# Side-chain mutations in a minibinder against gamma-glutamylcyclotransferase

The starting design is a helical minibinder of 74 residues, modelled against gamma-glutamylcyclotransferase from Pseudoalteromonadaceae. It lays its first helix along a target helix and the adjoining loops, with support from its third helix. All structures and binding outcomes here are computed, and none is measured.

Target sequence: MSNKPHINFAFGSNLSTKRLFARLPQARCLGVAKLYQHRLTFNMLSTDGSAKCTIEPTSYRDDVVIGVLYGLDDEELAMLDAIEGERYDRVSIEVDSAQHGLIEAYCYIANTFIEDQLPFDWYVQHVLNGALEHTFPSEYVALIEAQTHVTDHFTERSEREWQLHRPLKKTKKA

Starting binder sequence: SKKKKEKAEAALRLIKRMLKQMLENRENYSEEQVKLIKELQKILEEVVKADDLEIMEKYIKYFIEKLAGIQPKN

The predicted pose of the binder on its target:
């Protein structure tokens, strides 16, 4: 890994390389990895008032979060910290990469939670498109497809976020 | 804190690098986009000169939004 010493494990909207490269165009995609004994949830309270992804540990061996590894330099990591904001903590975790074996990576875990707010439709679409792009198992994709969401009524943001996607017919709405 | 300021400075250096590379490839952008990129460079210089963490963090978010809206003609 030439000048990309930091490895980030993305499990949310940054599964979409289009979304990640819009912000970090020189990041290096290193492929798919699994984080065992964790599950994906949509209960991080974003500063925009919506819910976004986090992960939580479980005691069950069959629980897995599937994500994508990105190689970053120091400046890209600092930018990702800024993008993720203060409601995530960057932590080190061990992930299982088919290409690279067990490796240590960073990920961003929520420190601020909400239980009665839904993610925006475009946010769930970013997660779904990323999972489809990297050919995640159909049962994992189905969990993302089943996630209820709400319309983002801030039109300018919604239009900007949707510009990154091809339309998908199967997003659910609350 | 001093760590937050160093991270903000690193993010601003990435933004500076991105804007420079966009101008080095200006044939991929419209005249209006090039004008915006140059204006962002001027704002970045002011943010760095201000040398204030709160201003840096505010404008990093501003730059992220503006850069996401600048797509090459491809």
């Amino acid at each position: 890994m030439s000048n990309k010493p930091h490895i980030n494990f993305a499990f949310g909207s940054n599964l979409s390389t289009k979304r990640l490269f819009a912000r970090l165009p020189q990041a290096r995609c290193l492929g798919v990895a699994k984080l065992y004994q964790h599950r994906l949830t949509f209960n991080m309270l974003s500063t925009d008032g919506s819910a976004k992804c986090t992960i939580e540990p479980t005691s069950y061996r069959d629980d897995v979060v599937i994500g994508v590894l990105y190689g970053l330099d120091d400046e890209e990591l600092a930018m990702l910290d800024a993008i993720e904001g203060e409601r995530y903590d960057r932590v080190s975790i061990e992930v299982d990469s088919a290409q690279h074996g067990l490796i240590e990576a960073y990920c961003y875990i929520a420190n601020t939670f909400i239980e009665d707010q839904l993610p925006f439709d475009w946010y769930v679409q970013h997660v779904l498109n990323g999972a489809l792009e990297h050919t995640f198992p159909s049962e994992y994709v189905a969990l993302i497809e089943a996630q209820t969401h709400v319309t983002d009524h801030f039109t300018e943001r919604s239009e900007r976020e949707w510009q990154l996607h091809r339309p998908l017919k199967k997003t659910k709405k609350a | 804190s001093k760590k937050k300021k160093e991270k903000a400075e690193a993010a601003l250096r990435l933004i500076k690098r991105m804007l420079k590379q966009m101008l080095e490839n200006r044939e991929n952008y419209s005249e209006e986009q090039v004008k915006l990129i140059k204006e962002l460079q001027k704002i970045l210089e002011e943010v760095v000169k201000a040398d204030d963490l709160e201003i840096m963090e505010k404008y990093i978010k501003y730059f992220i939004e503006k850069l996401a809206g600048i797509q090459p003609k491809n």

Binder residues Ala11, Leu14, Ile15 and Ile64 gather around target Met79. Salt bridges flank this hydrophobic centre, joining binder Lys4 to target Glu86, Lys7 to Asp81, Arg13 to Glu75, and Arg17 to Asp73 and Glu75. Each candidate mutates the incumbent, the best binder so far, and is compared with it.

## Lysine 4 to arginine and isoleucine 70 to leucine

Lys4 pairs with target Glu86, while loop residue Ile70 has no persistent target contact. Predicted affinity is essentially unchanged, and the starting design stays. Neither new side chain engages the target steadily, suggesting that the lost salt bridge contributes little.

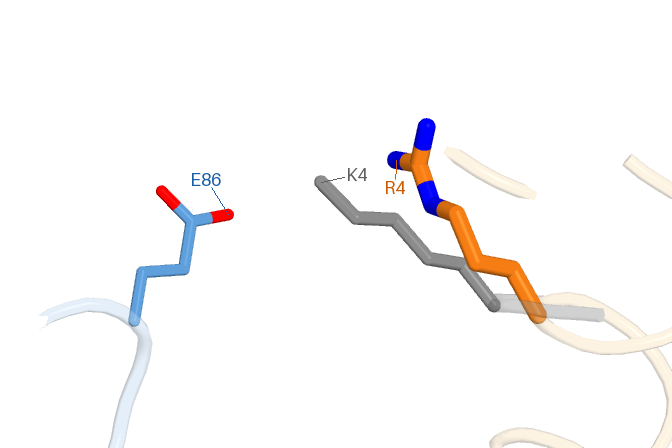
Lysine 4 to arginine beside target Glu86, with the old side chain gray, the new one orange and target residues blue. Dashes in these pictures mark polar contacts in a single prediction; the text counts only contacts that most of the models share.

## Leucine 14 to tyrosine and leucine 67 to phenylalanine

Leu14, in helix 1, rests against target Glu75, Glu76 and Met79; Leu67, in helix 3, makes no stable contact. Predicted affinity increases greatly, and this candidate becomes the incumbent.

Tyr14 keeps the leucine's partners, reaches target Leu24 and hydrogen-bonds to the backbone of target Arg23, while Phe67 meets Met79. Binder Ala68 gains contact with target Arg160, although Ala10 loosens from target Glu75 and Arg17 loses a hydrogen bond to target Gln26. The rings probably cover the nonpolar surface more fully, but this comparison cannot apportion the gain.

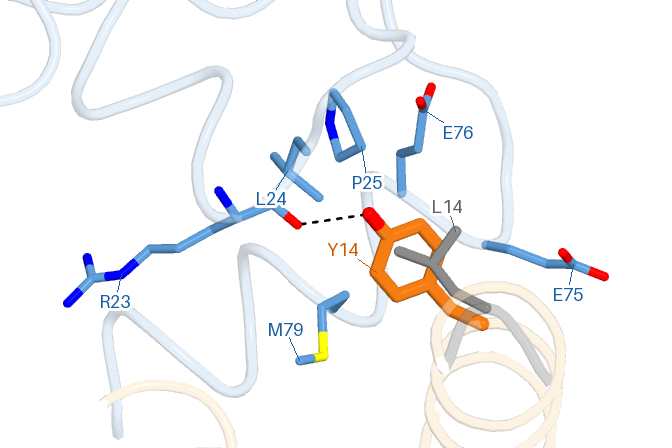
Leucine 14 to tyrosine among target Arg23, Leu24, Pro25, Glu75, Glu76 and Met79.

## Glutamine 21 to threonine and alanine 68 to glutamine

Gln21 grazes target Gln26, and Ala68 lies against target Arg160. The pair is predicted to impair binding severely. No reliable pose emerges, so contacts cannot explain the loss. Branched threonine may weaken helix 1, or glutamine may crowd the interface at helix 3.

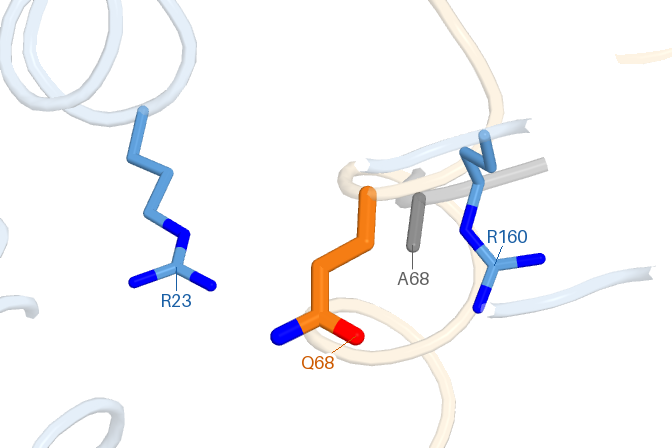
Alanine 68 to glutamine near target Arg23 and Arg160.

## Glutamine 71 to arginine

Gln71, in the binder's terminal loop, brushes target Arg160 and Gln163. With arginine here, predicted affinity decreases sharply. Arg71 only skims target Gln163 and Leu164, and binder Arg17 is no longer close to the target's Lys4. Added positive charge near Arg160 could be unfavorable, but the contacts do not account for so large an effect.

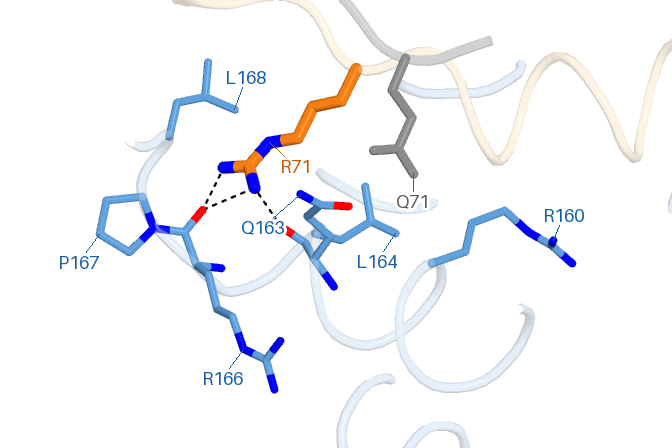
Glutamine 71 to arginine near target Arg160, Gln163, Leu164 and Arg166.

## Alanine 10 to valine and alanine 11 to asparagine

In helix 1, Ala10 lightly contacts target Glu75 and Ala78, and Ala11 sits against Ala78. Predicted affinity holds about level, and the incumbent is retained. The binder adopts a different pose, however: Val10 meets target Asp89, while Asn11 contacts target Val91 and Ser92 and hydrogen-bonds to the latter's backbone. The result therefore says little about how either residue suits the original site.

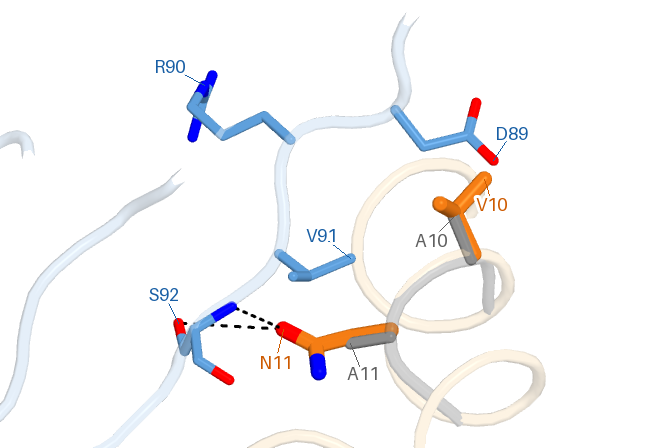
Alanine 10 to valine and alanine 11 to asparagine by target Asp89, Arg90, Val91 and Ser92, with the old binder superposed on the new pose.

## Tyrosine 14 to leucine and isoleucine 70 to leucine

Tyr14 spans from target Arg23 and Leu24 to the Met79 helix, whereas Ile70 has no regular partner. A large decrease in predicted affinity follows. Leu14 contacts only Glu75, Glu76 and Met79. Some starting contacts of helix 1 return, but binder Phe67 leaves Met79 and Ile64 leaves target Ala82. Because Leu70 remains unengaged and appeared earlier in a neutral candidate, losing the ring is the likelier cause.

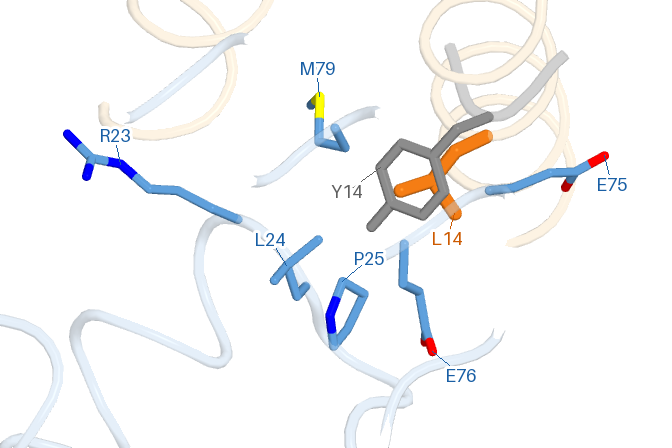
Tyrosine 14 to leucine among target Arg23, Leu24, Glu75, Glu76 and Met79.

## Tyrosine 14 to tryptophan

Tyr14 lies among target Leu24, Glu75, Glu76 and Met79 and bonds to the Arg23 backbone. Tryptophan is predicted to impair binding. It preserves the packing and adds target Pro25, but the hydrogen bond disappears. Binder Phe67 also loses Met79, and Arg17 trades a salt bridge with Glu76 for a hydrogen bond to target Gln26. The larger ring system may displace neighboring side chains.

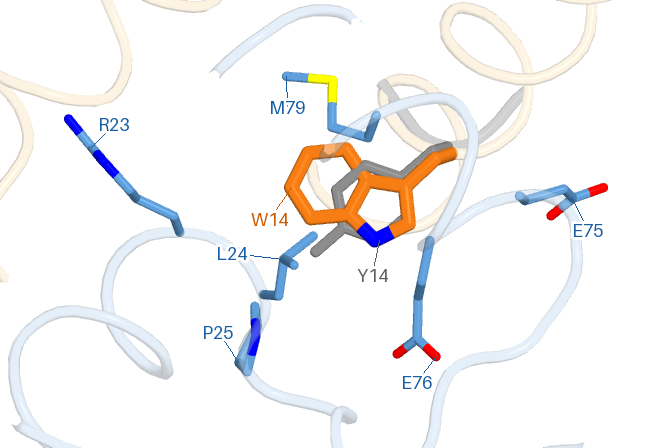
Tyrosine 14 to tryptophan among target Arg23, Leu24, Pro25, Glu76 and Met79.

## Isoleucine 64 to methionine

From helix 3, Ile64 covers target Met79, Ala82 and Ile83. Predicted affinity decreases steeply with methionine, and the binder cannot be placed reliably. Both residues are hydrophobic, so the patch may need isoleucine's compact, branched shape.

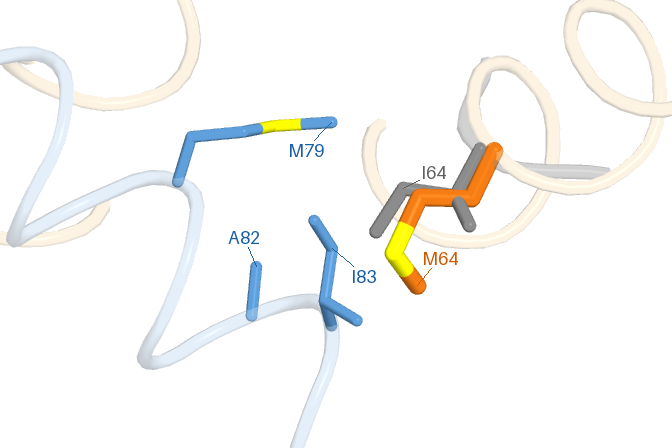
Isoleucine 64 to methionine beside target Met79, Ala82 and Ile83.

## Tyrosine 14 to valine

The ring of Tyr14 links target Leu24 with Glu75, Glu76 and Met79. Valine is predicted to impair binding greatly, leaving the pose uncertain. It is probably too short to span these two target segments.

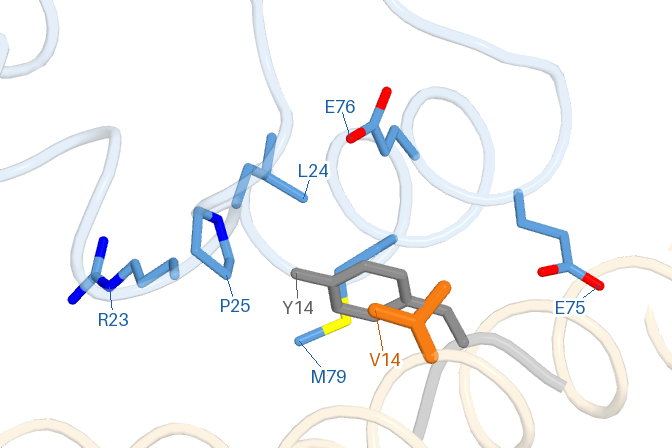
Tyrosine 14 to valine with target Leu24, Glu75, Glu76 and Met79.

## Glutamine 21 to tyrosine and isoleucine 64 to leucine

Gln21 makes marginal contact with target Gln26, and Ile64 rests on target Met79, Ala82 and Ile83. Together the mutations cause a large decrease in predicted affinity. Tyr21 settles against target Pro25, Leu64 keeps the isoleucine's partners, and binder Arg17 gains a hydrogen bond to Gln26. These contacts do not explain the loss. A strict shape preference at position 64 would agree with the methionine result, but Tyr21 could also be responsible.

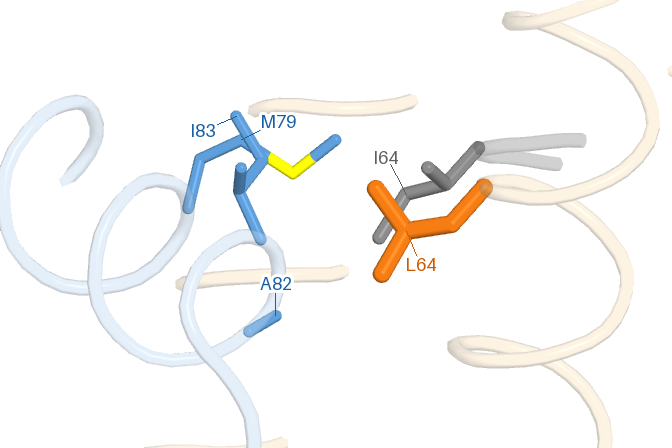
Isoleucine 64 to leucine beside target Met79, Ala82 and Ile83.

## Alanine 11 to proline and alanine 68 to glutamine

Ala11 contacts target Ala78, and Ala68 contacts target Arg160. Predicted affinity decreases. Pro11 reaches target Ala78, Met79 and Ala82, while Gln68 makes only glancing contact with target Arg19, Arg23, Arg160 and Glu161. Proline lacks the backbone hydrogen-bond donor that a helix uses, which may offset its wider packing. Gln68, now seen in two weaker candidates, is also suspect.

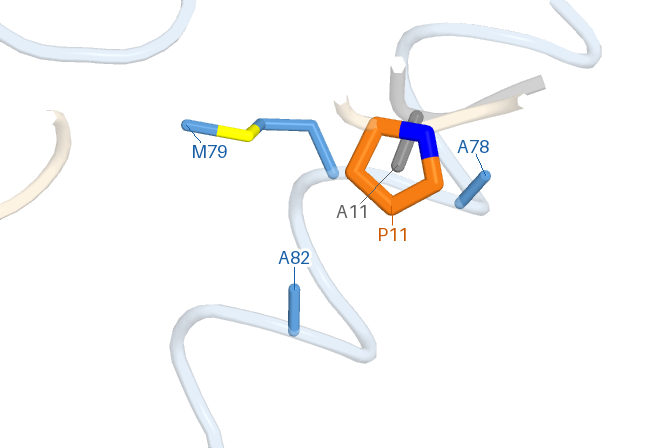
Alanine 11 to proline beside target Ala78, Met79 and Ala82.

## Arginine 13 to tyrosine and glutamine 71 to serine

Arg13 lies along target Glu75 and forms a salt bridge with it; Gln71 just reaches target Arg160 and Gln163. This candidate is predicted to impair binding severely and yields no dependable pose. Removing a positive charge opposite an acidic surface is a plausible cause, although neither mutation is tested alone.

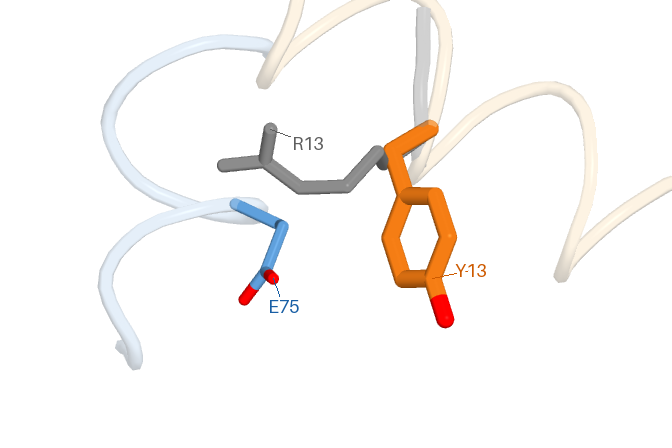
Arginine 13 to tyrosine beside target Glu75.

## Tyrosine 14 to lysine

Tyr14 touches the target's acidic Glu75 and Glu76 as well as its nonpolar Leu24 and Met79. With lysine, predicted affinity decreases greatly, and the binder's placement is unresolved. Despite the nearby acids, a flexible, charged side chain apparently cannot replace the packing of a ring.

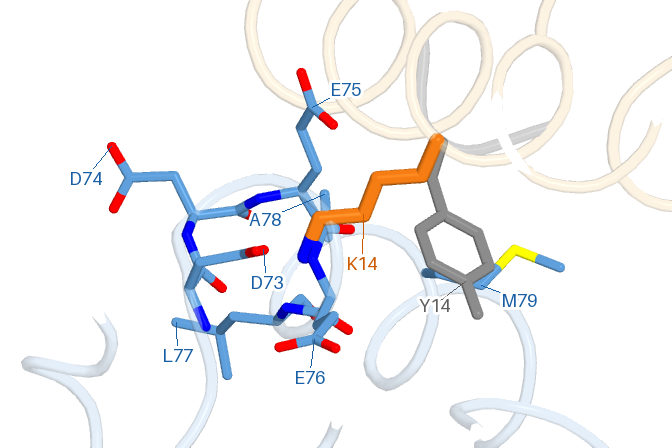
Tyrosine 14 to lysine by target Asp73 through Met79, with the candidate superposed on the earlier design's pose.

## Alanine 11 to valine and tyrosine 14 to phenylalanine

Ala11 touches only target Ala78, while Tyr14 combines ring packing with its hydrogen bond to target Arg23. The pair is predicted to improve binding, and both mutations join Phe67 in the new incumbent.

Val11 extends across target Ala78, Met79 and Ala82. Phe14 retains target Leu24, Glu75, Glu76 and Met79 without the hydrogen bond, suggesting that the ring matters more than the hydroxyl. Binder Arg17 regains its bond to target Gln26, and Ile15 loses Met79. Valine may fill space that alanine leaves open, but neither mutation can be credited separately.

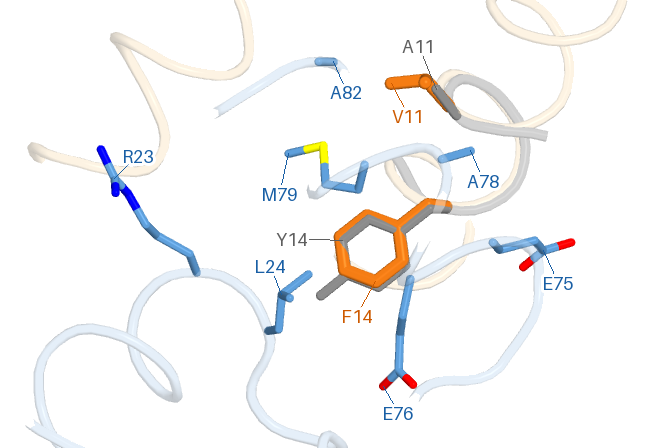
Alanine 11 to valine and tyrosine 14 to phenylalanine among target Arg23, Leu24, Ala78, Met79 and Ala82.

## Arginine 13 to valine and isoleucine 64 to lysine

Arg13 pairs with target Glu75, and Ile64 covers target Met79, Ala82 and Ile83. Predicted affinity decreases sharply, and no trustworthy pose results. Either change could be costly, since one removes a salt-bridge partner and the other puts charge opposite a hydrophobic patch.

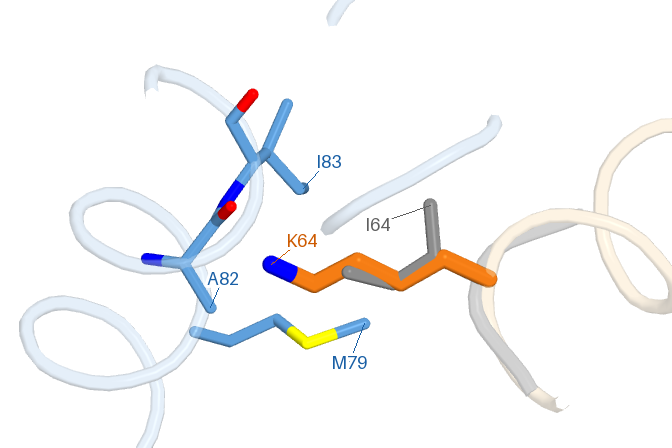
Isoleucine 64 to lysine by target Met79, Ala82 and Ile83, with the candidate superposed on the earlier design's pose.

## Isoleucine 15 to phenylalanine

In the incumbent, Ile15 of helix 1 has no lasting target contact. Predicted affinity increases with phenylalanine, which is carried forward. Phe15 reaches target Met79, binder Met18 gains target Gln26, and Phe67 gains target Arg23 and Pro25. Binder Arg17 loses its bonds to Gln26 and Glu76 but also moves clear of the target's like-charged Lys4. The longer side chain probably closes a gap beside Met79, with better packing outweighing the lost polar contacts.

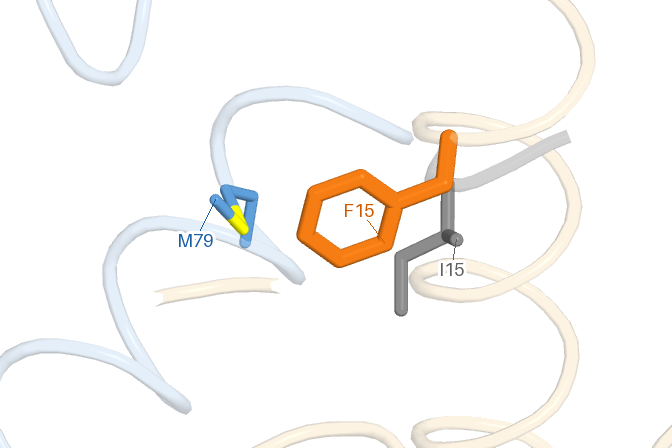
Isoleucine 15 to phenylalanine beside target Met79.

## Alanine 10 to tyrosine and alanine 68 to tryptophan

Ala10 skims target Glu75 and Ala78, and Ala68 now rests against target Arg23. These mutations are predicted to impair binding greatly. Tyr10 lies across target Asp74, Glu75 and Ala78, and Trp68 stays on Arg23. Binder Arg17 recovers its bonds to target Gln26 and Glu76, but Ile64 loses target Ile83. Bulk at the margins may disturb the central packing, though the responsible mutation is not isolated.

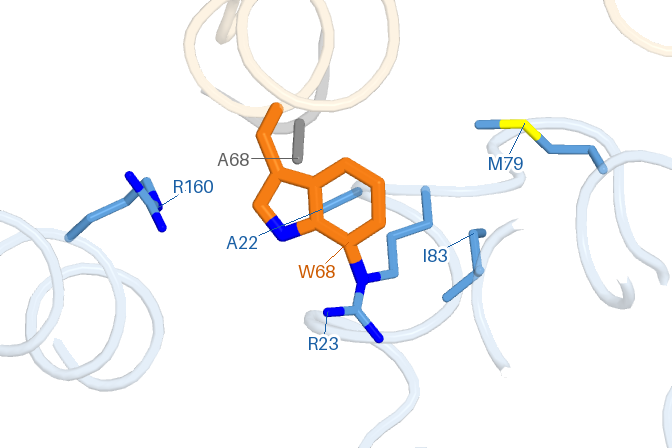
Alanine 68 to tryptophan among target Ala22, Arg23, Met79, Ile83 and Arg160.

## The final design and what the predictions favor

The best design carries alanine 11 to valine, leucine 14 to phenylalanine, isoleucine 15 to phenylalanine and leucine 67 to phenylalanine. Its predicted affinity is far higher than that of the starting design, and its interface is modelled with confidence.

Final binder sequence: SKKKKEKAEAVLRFFKRMLKQMLENRENYSEEQVKLIKELQKILEEVVKADDLEIMEKYIKYFIEKFAGIQPKN

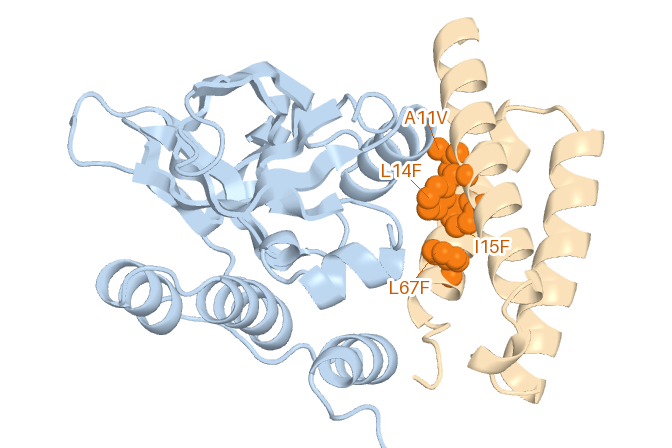
The final complex, with the target pale blue, the binder pale orange and side chains that differ from the start as orange spheres.

The predictions favor a closely fitted hydrophobic cluster around target Met79, extending toward Arg23, Leu24 and Pro25. Binder position 14 does best with the single ring of phenylalanine or tyrosine, and position 15 with phenylalanine. Valine at 11 and phenylalanine at 67 fit this cluster, although each arrives with another mutation. Isoleucine at 64 covers target Met79, Ala82 and Ile83, and every candidate replacing it has much lower predicted affinity.

Around this centre, the favored design keeps Arg13, Arg17 and Lys7 opposite target Glu75, Asp73 and Asp81, and Glu65 opposite target Arg160. Binder Met18 and Gln21 engage the target loop at Pro25 and Gln26, while position 68 stays small. The predictions argue against aliphatic, positively charged or oversized residues at 14 and against arginine at 71. Less certainly, because the evidence comes from paired mutations, they also disfavor proline at 11, larger residues at 68 and replacement of Arg13 or Gln21.